Client: A helix methionine stands out at this site, beside strands bearing both oily and acidic side chains. The target is a PqqD family protein from Pseudomonadota: MIRFDVDGKRFVSDPLDGETIVMDTVSGRLFLLEQGAAVLWDSITRGAGRDALIAAVQSRGGAVREAQDFLDRLLALGLASEAAVDDATELPDTTGQWPADLGSFLLTQYDDMTSIITMDPIHDIDPQRGWPFDGRD

The starting binder is a nanobody, numbered sequentially rather than by an antibody scheme: QVQLVETGGGLVQPGGSLKLSCAASGSDVSNYIMGWYRQAPGKQRELVATMIGTTPTNSEDSVKGRFTISRDNAKNTVYLQMNSLKPEDTAVYYCNALRLKDGVQAYWGQGTQVTVSS

Co-folded model of the target and the binder:
């Protein structure tokens, strides 16, 4: 049986304003998880497995393909890994507190905090644009 | 739309302590990634400590174990406790509020000077 594993010393996360922020403390990269992505992340940090999570998404009428793509993206980015566990191991049930509507599974990656450190006061930043401004016009 | 005002800076001897405050208005600090940054003359601004939700992190090796970020949501204020201060800690210290939802929004205070000198 396969469960997710997150290095909790490296990847620090907490809810913020209804979403979840994940920081990679080695690189300083930030990740914003919204809607169903935040829900799945919380379950993953509690030791959930892929098959149980996807079954729960399906049973709630959620977007199973989007959930699968999000989980694969977490693995590709190195935010989580998969670990083999004994088939007799009972994985925790993490889905009892899920909202009824999971929405989409949204993950946004930002550059490391060093790029953010150079921001001007009172300054909006689009992560796709980088750090474009010398000051406020 | 948040405004940030830092206080608590000053002159202190090596080995001393200071506690910086960042008072926020216009929005709740609980809606932001809160951080403390510093900039010494001729150096780039650097992250000192950050707080994601209720979880603090110290991301700068030179201050590990000496500086602690905390917050008081009732006072809408974030703190930086600075212990075992060294001359190398001399800088202007800035509070930052960062929100990633609906585009990156970053707000800075005007800074407070910390000078560590014998």
């Amino acid at each position: 049986m396969i469960r997710f594993d997150v290095d909790g010393k490296r990847f620090v996360s907490d809810p913020l304003d209804g979403e979840t922020i994940v920081m990679d403390t080695v690189s300083g990269r930030l990740f914003l998880l919204e809607q169903g992505a935040a829900v799945l992340w919380d379950s993953i940090t509690r030791g959930a497995g892929r098959d149980a999570l996807i079954a729960a998404v399906q049973s709630r009428g959620g977007a199973v393909r989007e959930a699968q793509d999000f989980l694969d993206r977490l693995l590709a980015l190195g935010l989580a890994s998969e670990a083999a566990v004994d088939d007799a191991t009972e994985l925790p049930d993490t889905t009892g507190q899920w909202p009824a509507d999971l929405g989409s599974f949204l993950l946004t990656q930002y550059d490391d905090m060093t790029s953010i450190i150079t921001m001007d006061p009172i300054h909006d930043i689009d992560p796709q644009r980088g750090w474009p401004f010398d000051g406020r016009d | 739309q948040v405004q940030l005002v830092e206080t608590g800076g000053g002159l202190v001897q090596p080995g001393g302590s200071l506690k910086l405050s960042c008072a926020a208005s216009g929005s709740d600090v609980s809606n932001y990634i809160m951080g403390w940054y510093r900039q010494a003359p001729g150096k780039q601004r650097e992250l000192v400590a950050t707080m994601i939700g209720t979880t603090p992190t110290n991301s700068e090796d030179s201050v590990k174990g000496r500086f602690t970020i905390s917050r008081d949501n009732a006072k809408n204020t974030v703190y930086l406790q600075m212990n075992s201060l060294k001359p190398e800690d001399t800088a202007v210290y800035y509070c930052n509020a960062l929100r990633l939802k609906d585009g990156v929004q970053a707000y800075w205070g005007q800074g407070t000077q910390v000078t560590v000198s014998s």

Consultant: That methionine is the target's Met113, which meets binder Leu47. The binder's CDR2 loop lies against target Val12, Asp14, Ile21 and Met23, while CDR3 reaches Asp17, Glu19, Tyr110 and Ile116. Every structure and outcome here is computed, and none is measured.

Client: Is mutating binder leucine 100 to asparagine, in CDR3, an improvement or a regression?

Consultant: A large predicted regression, with no reliable pose. Leucine rests against target Ile21 and Tyr110, a greasy surface that probably cannot compensate a polar amide for the water it sheds.

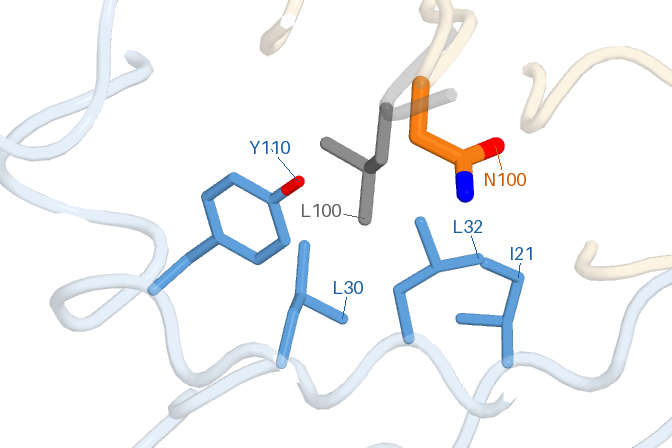
Leucine 100 to asparagine, overlaid on the earlier pose near Ile21 and Tyr110, with the old side chain gray, the new orange and target residues blue. Each close-up shows one of several predicted models, with close polar atoms joined by dashes; the text goes by what most predictions agree on, which may be fewer bonds.

Client: Does arginine 99 to proline, also in CDR3, improve affinity?

Consultant: No, predicted affinity drops sharply, and the binder cannot be placed with confidence. Arginine forms a salt bridge with target Asp17. Proline removes the charge, but also constrains the backbone, which may distort the loop.

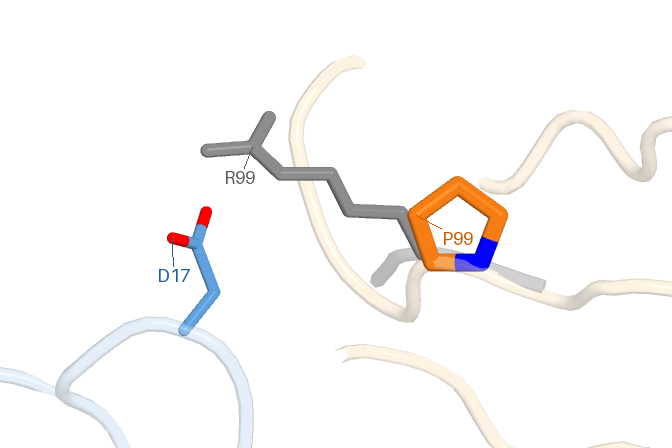
Arginine 99 to proline, with target Asp17.

Client: With serine 30 to alanine in CDR1 and alanine 106 to valine in CDR3, is the complex more or less stable?

Consultant: About equally stable in the model. Position 30 only grazes target Leu16 either way. Ala106 brushes target Asp120 and His123, whereas valine settles against Ile117 and Asp120 in a shifted pose. The starting design remains the incumbent.

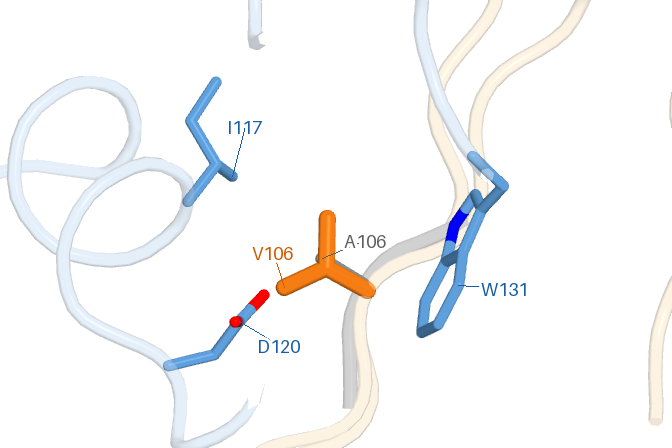
Alanine 106 to valine, with target Ile117, Asp120 and Trp131.

Client: Do asparagine 31 to lysine, in CDR1, and alanine 106 to tyrosine damage the interface?

Consultant: No, predicted binding benefits, and this candidate becomes the incumbent. Asn31 skims target Leu16 and Asp17, while lysine lies against Asp17, a suitable neighbor for its positive charge. Tyrosine reaches target Ile117, giving that hydrophobic side chain a ring to lean on. Neither mutation can take sole credit.

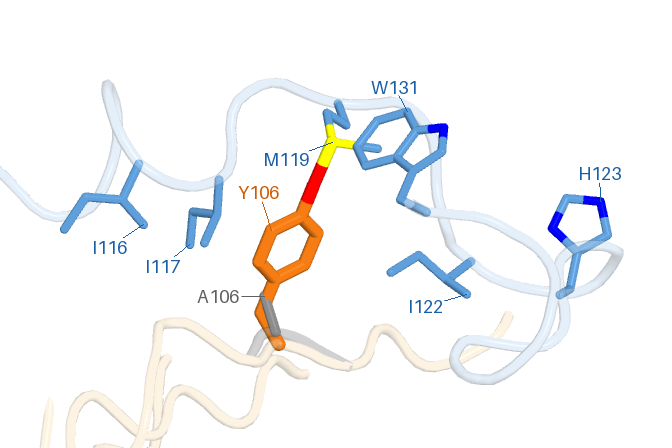
Alanine 106 to tyrosine, with target Ile116, Ile117 and His123.

Client: What do tyrosine 32 to tryptophan, in CDR1, and tyrosine 106 to phenylalanine do to the strength of the complex?

Consultant: They are predicted to weaken it. Position 32 loses its faint touch on target Leu16, though binder Lys31 now contacts that residue. Phenylalanine still meets target Ile117. The missing hydroxyl or the bulkier tryptophan could be responsible, but the contacts don't settle it.

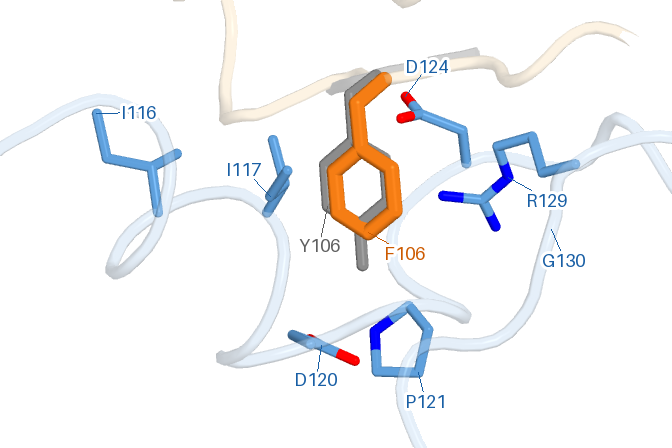
Tyrosine 106 to phenylalanine, with target Ile117 and Asp120.

Client: Would tyrosine 32 to histidine, with threonine 55 to tryptophan in CDR2, be worth keeping?

Consultant: No, predicted binding declines. Histidine, like tyrosine, hardly reaches target Leu16. Tryptophan keeps threonine's contact with target Val12 but loses its hydrogen bonds to Asp14, a plausible cost. The pose also moves, and binder Leu100 leaves target Leu30.

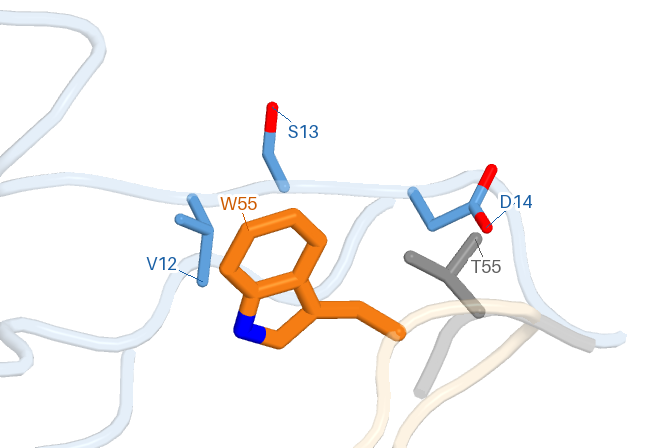
Threonine 55 to tryptophan, with target Val12, Ser13 and Asp14.

Client: Is asparagine 96 to valine, at the base of CDR3, a step forward or back?

Consultant: Forward, by prediction, so it joins Lys31 and Tyr106 in the incumbent. Asparagine scarcely meets target Ile117, whereas valine nestles against Met113, apparently a better match for that nonpolar side chain. Binder Tyr37 also gains a hydrogen bond to the backbone of target Thr114, and binder Thr50 contacts target Met23.

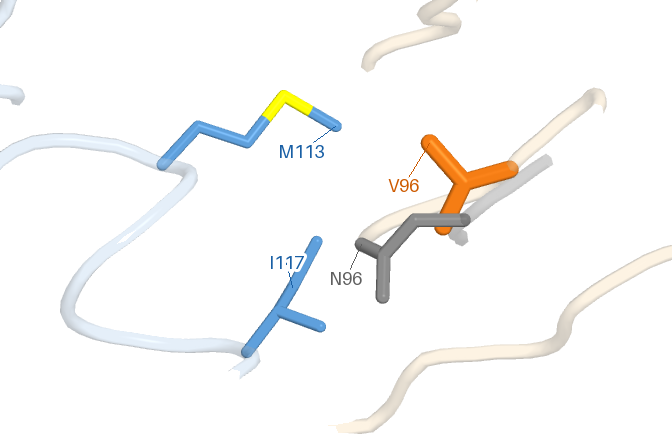
Asparagine 96 to valine, with target Met113 and Ile117.

Client: Do threonine 54 to aspartate and threonine 57 to isoleucine, both in CDR2, raise affinity?

Consultant: No, computed affinity is steady, so the incumbent stays. Aspartate keeps the backbone hydrogen bond to target Asp14 but replaces the other with a nearby like charge. Isoleucine covers target Val12 and Met23 as threonine does, and binder Leu47 gains contact with target Met113. Gains and losses may cancel.

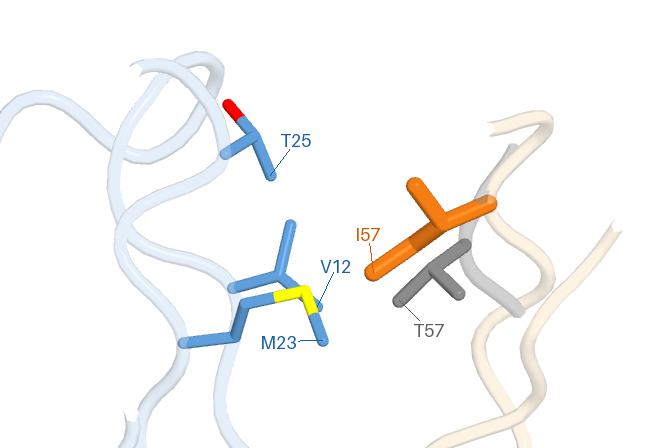
Threonine 57 to isoleucine, with target Val12, Met23 and Thr25.

Client: If leucine 100 to tryptophan goes in, how stable is the complex?

Consultant: Far less stable, as modelled. In the incumbent, leucine sits against target Leu30 and Tyr110. Tryptophan touches Ile21, Tyr110 and Met113, but the pose shifts, and binder Lys31, Tyr37 and Tyr106 lose contacts with target Asp17, Thr114 and Ile117, respectively. Together with the asparagine result, this suggests both size and hydrophobicity matter here.

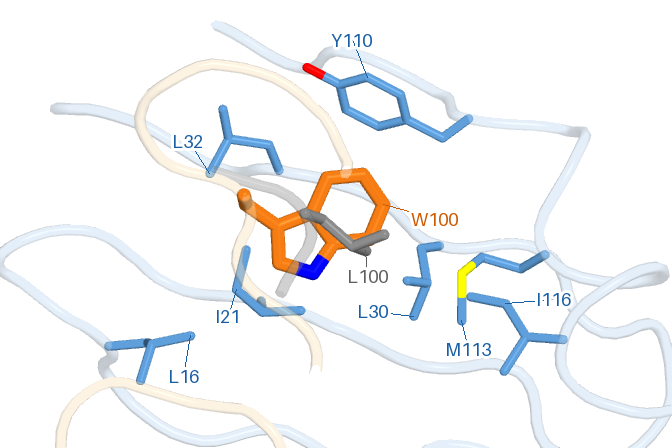
Leucine 100 to tryptophan, with target Ile21, Leu30, Tyr110 and Met113.

Client: Does leucine 98 to proline, in CDR3, harm the interface?

Consultant: Yes, predicted binding suffers badly, and no dependable pose emerges. Leucine spans target Met113 and Ile116. Proline has less reach and no backbone NH, so it may spoil both packing and loop shape.

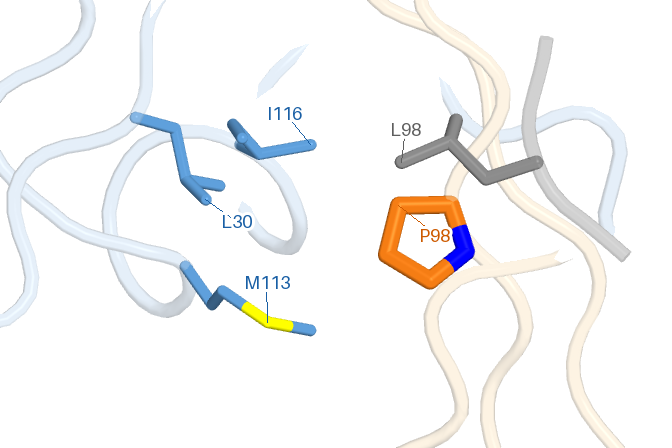
Leucine 98 to proline, with target Leu30, Met113 and Ile116.

Client: How does arginine 99 to lysine affect the strength of the complex?

Consultant: Nothing notable is predicted, and arginine stays. The pose shifts, and the salt bridge to target Asp17 fades to a glancing contact. That bridge therefore looks dispensable, so proline's cost more likely comes from backbone shape or losing the charge entirely.

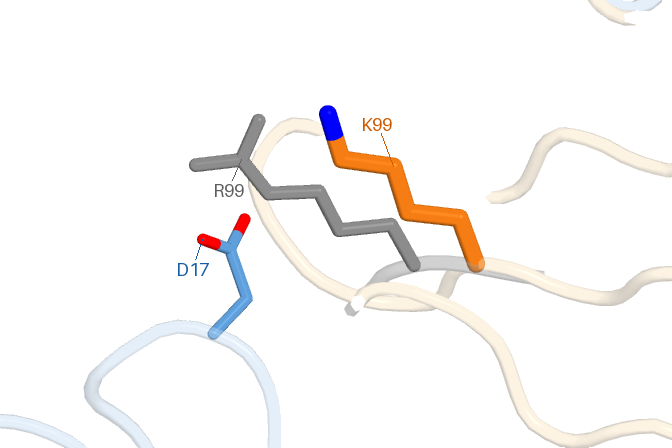
Arginine 99 to lysine, with target Asp17.

Client: Is threonine 55 to tryptophan worth adopting alongside tyrosine 106 to serine?

Consultant: No, expected binding falls steeply. Tryptophan stays on target Val12 but trades a hydrogen bond to Asp14 for one to Ser13's backbone. In the incumbent, Tyr106 packs against and hydrogen-bonds to target Asp120 and Ile117, the latter through its backbone; little serine only brushes Ile117 and Phe133. Binder Thr50 gains target Met113, but binder Tyr37 loses Thr114 and binder Ile33 loses Leu30. Either mutation may be costly.

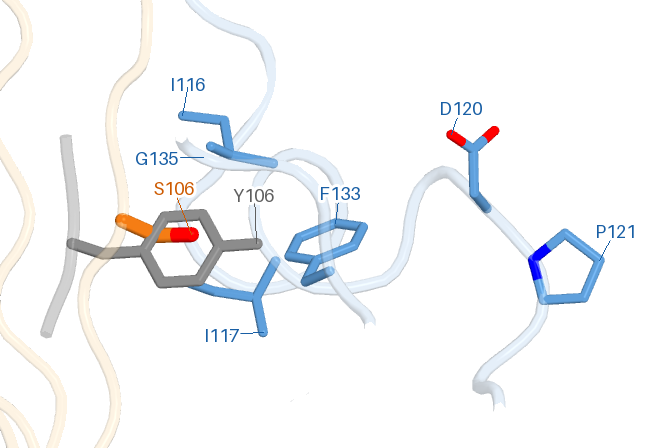
Tyrosine 106 to serine, with target Ile117, Asp120 and Phe133.

Client: Are isoleucine 52 to tyrosine, in CDR2, and valine 96 to threonine an improvement or a regression?

Consultant: A severe predicted regression, without a trustworthy pose. Ile52 fits against target Ile21 and Met23, where tyrosine may be too large. Threonine adds a hydroxyl where valine meets target Met113. Their effects cannot be separated.

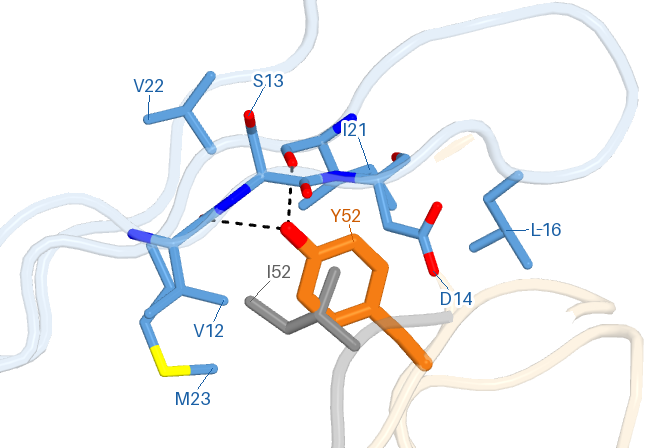
Isoleucine 52 to tyrosine, with target Ile21 and Met23.

Client: Can you tell me whether threonine 50 to arginine, in CDR2, improves affinity?

Consultant: No, modelled affinity plunges. Both residues touch target Met23, but with arginine the pose moves, binder Tyr37 loses its hydrogen bonds to target Thr114, and binder Lys31 leaves target Asp17. A long, charged side chain probably crowds this nonpolar spot.

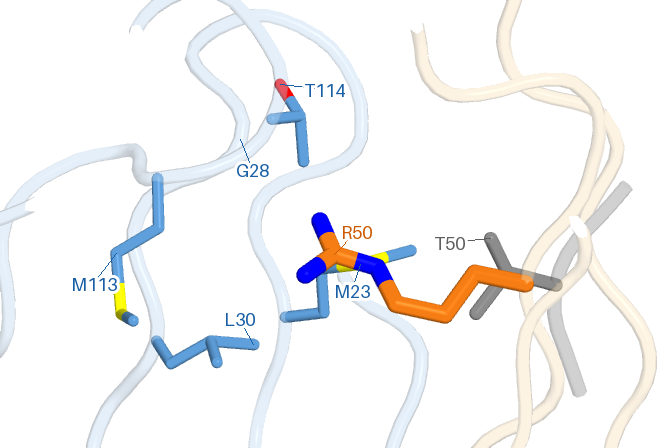
Threonine 50 to arginine, with target Met23, Leu30 and Met113.

Client: Would serine 30 to alanine with leucine 98 to methionine make the complex more or less stable?

Consultant: Predicted stability is about equal, so neither is kept. Position 30 stays marginal, near target Leu16 and now Asp17. Flexible methionine preserves leucine's contacts with target Met113 and Ile116 and adds Ile117. Binder Tyr106 gains target His123 but loses its hydrogen bond to Ile117, and binder Tyr37 packs less on target Thr114.

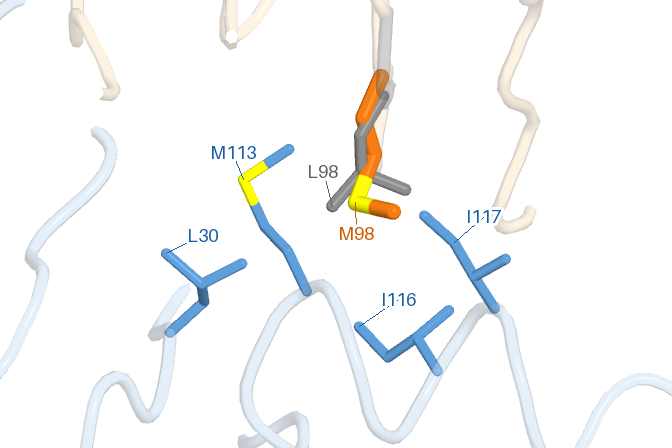
Leucine 98 to methionine, with target Met113, Ile116 and Ile117.

Client: Does leucine 98 to valine damage the interface?

Consultant: Yes, binding is predicted to suffer. The shorter valine holds target Met113 but misses Ile116. Binder Ile33 and Leu100 also lose target Leu30, and binder Tyr37 loses packing on target Thr114. Position 98 seems to need the reach of leucine or methionine.

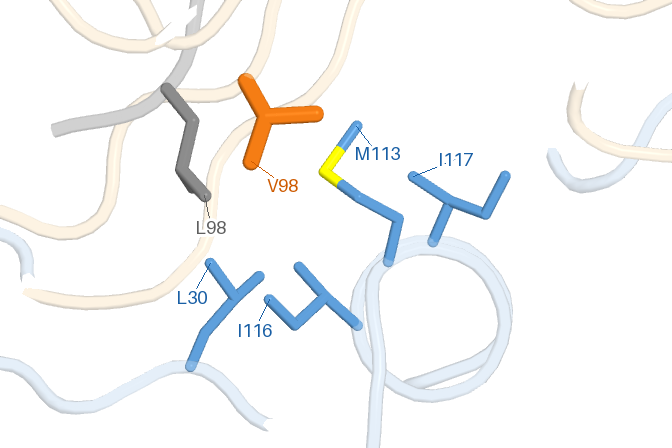
Leucine 98 to valine, with target Leu30, Met113 and Ile116.

Client: What does valine 104 to isoleucine, in CDR3, do to the complex?

Consultant: Its predicted strength hardly changes, and valine stays. Both contact target Tyr110 and Ile116, so the extra carbon appears to fit without adding much.

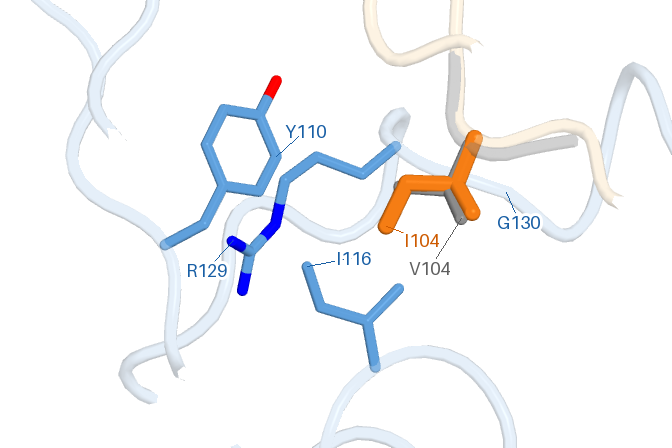
Valine 104 to isoleucine, with target Tyr110 and Ile116.

Client: Would isoleucine 33 to arginine, in CDR1, be worth keeping?

Consultant: No, computed binding declines drastically, leaving the pose uncertain. Isoleucine sits among target Ile21, Leu30 and Met113, where arginine would presumably bury a charge with no partner.

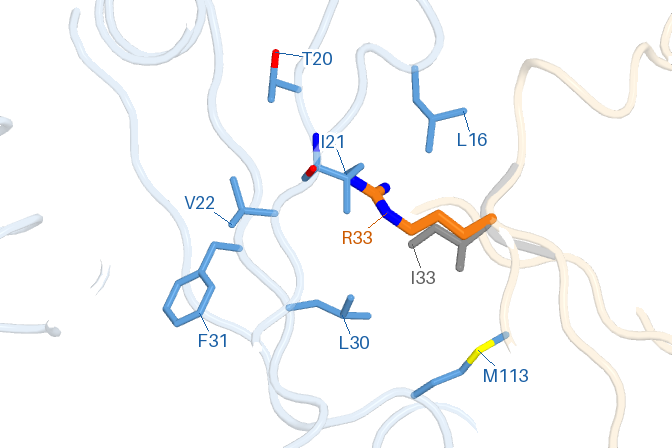
Isoleucine 33 to arginine, overlaid on the earlier pose near target Ile21, Leu30 and Met113.

Client: Which design comes out best overall?

Consultant: The incumbent carrying asparagine 31 to lysine, asparagine 96 to valine and alanine 106 to tyrosine. It is predicted to bind far better than the start, with a confidently modelled interface: QVQLVETGGGLVQPGGSLKLSCAASGSDVSKYIMGWYRQAPGKQRELVATMIGTTPTNSEDSVKGRFTISRDNAKNTVYLQMNSLKPEDTAVYYCVALRLKDGVQYYWGQGTQVTVSS

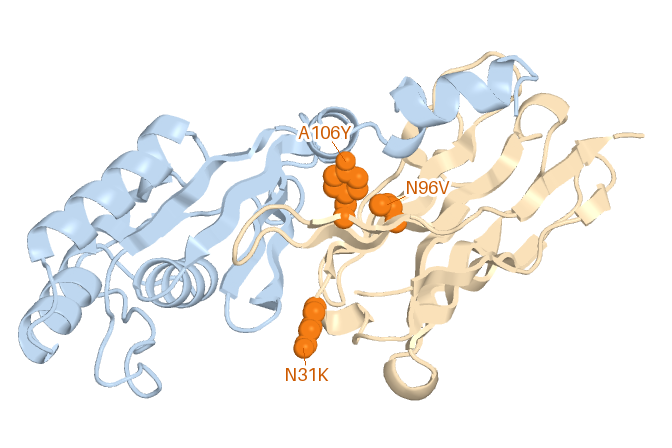
The whole final complex, with the target pale blue, the binder pale orange and the mutated side chains as orange spheres.

Client: What does this target want from a binder?

Consultant: The predictions favor medium-sized aliphatic side chains over target Ile21, Met23, Leu30, Tyr110, Met113 and Ile116. In the binder, that means Ile33, Ile52, Val96, Leu100, leucine or methionine at 98, and valine or isoleucine at 104, with compact Thr50 alongside.

Around that core, they favor binder side chains that can hydrogen-bond: Thr55 at target Asp14, Tyr37 at Thr114, and Tyr106 at Ile117 and Asp120. Basic residues at binder positions 31 and 99 suit target Asp17, though the salt bridge seems optional.

They argue against charge or added polarity in the core, tryptophan at binder position 100, shortening 98, and proline at 98 or 99. Large rings at 52 and 55 also look unfavorable, though they appear only alongside other mutations.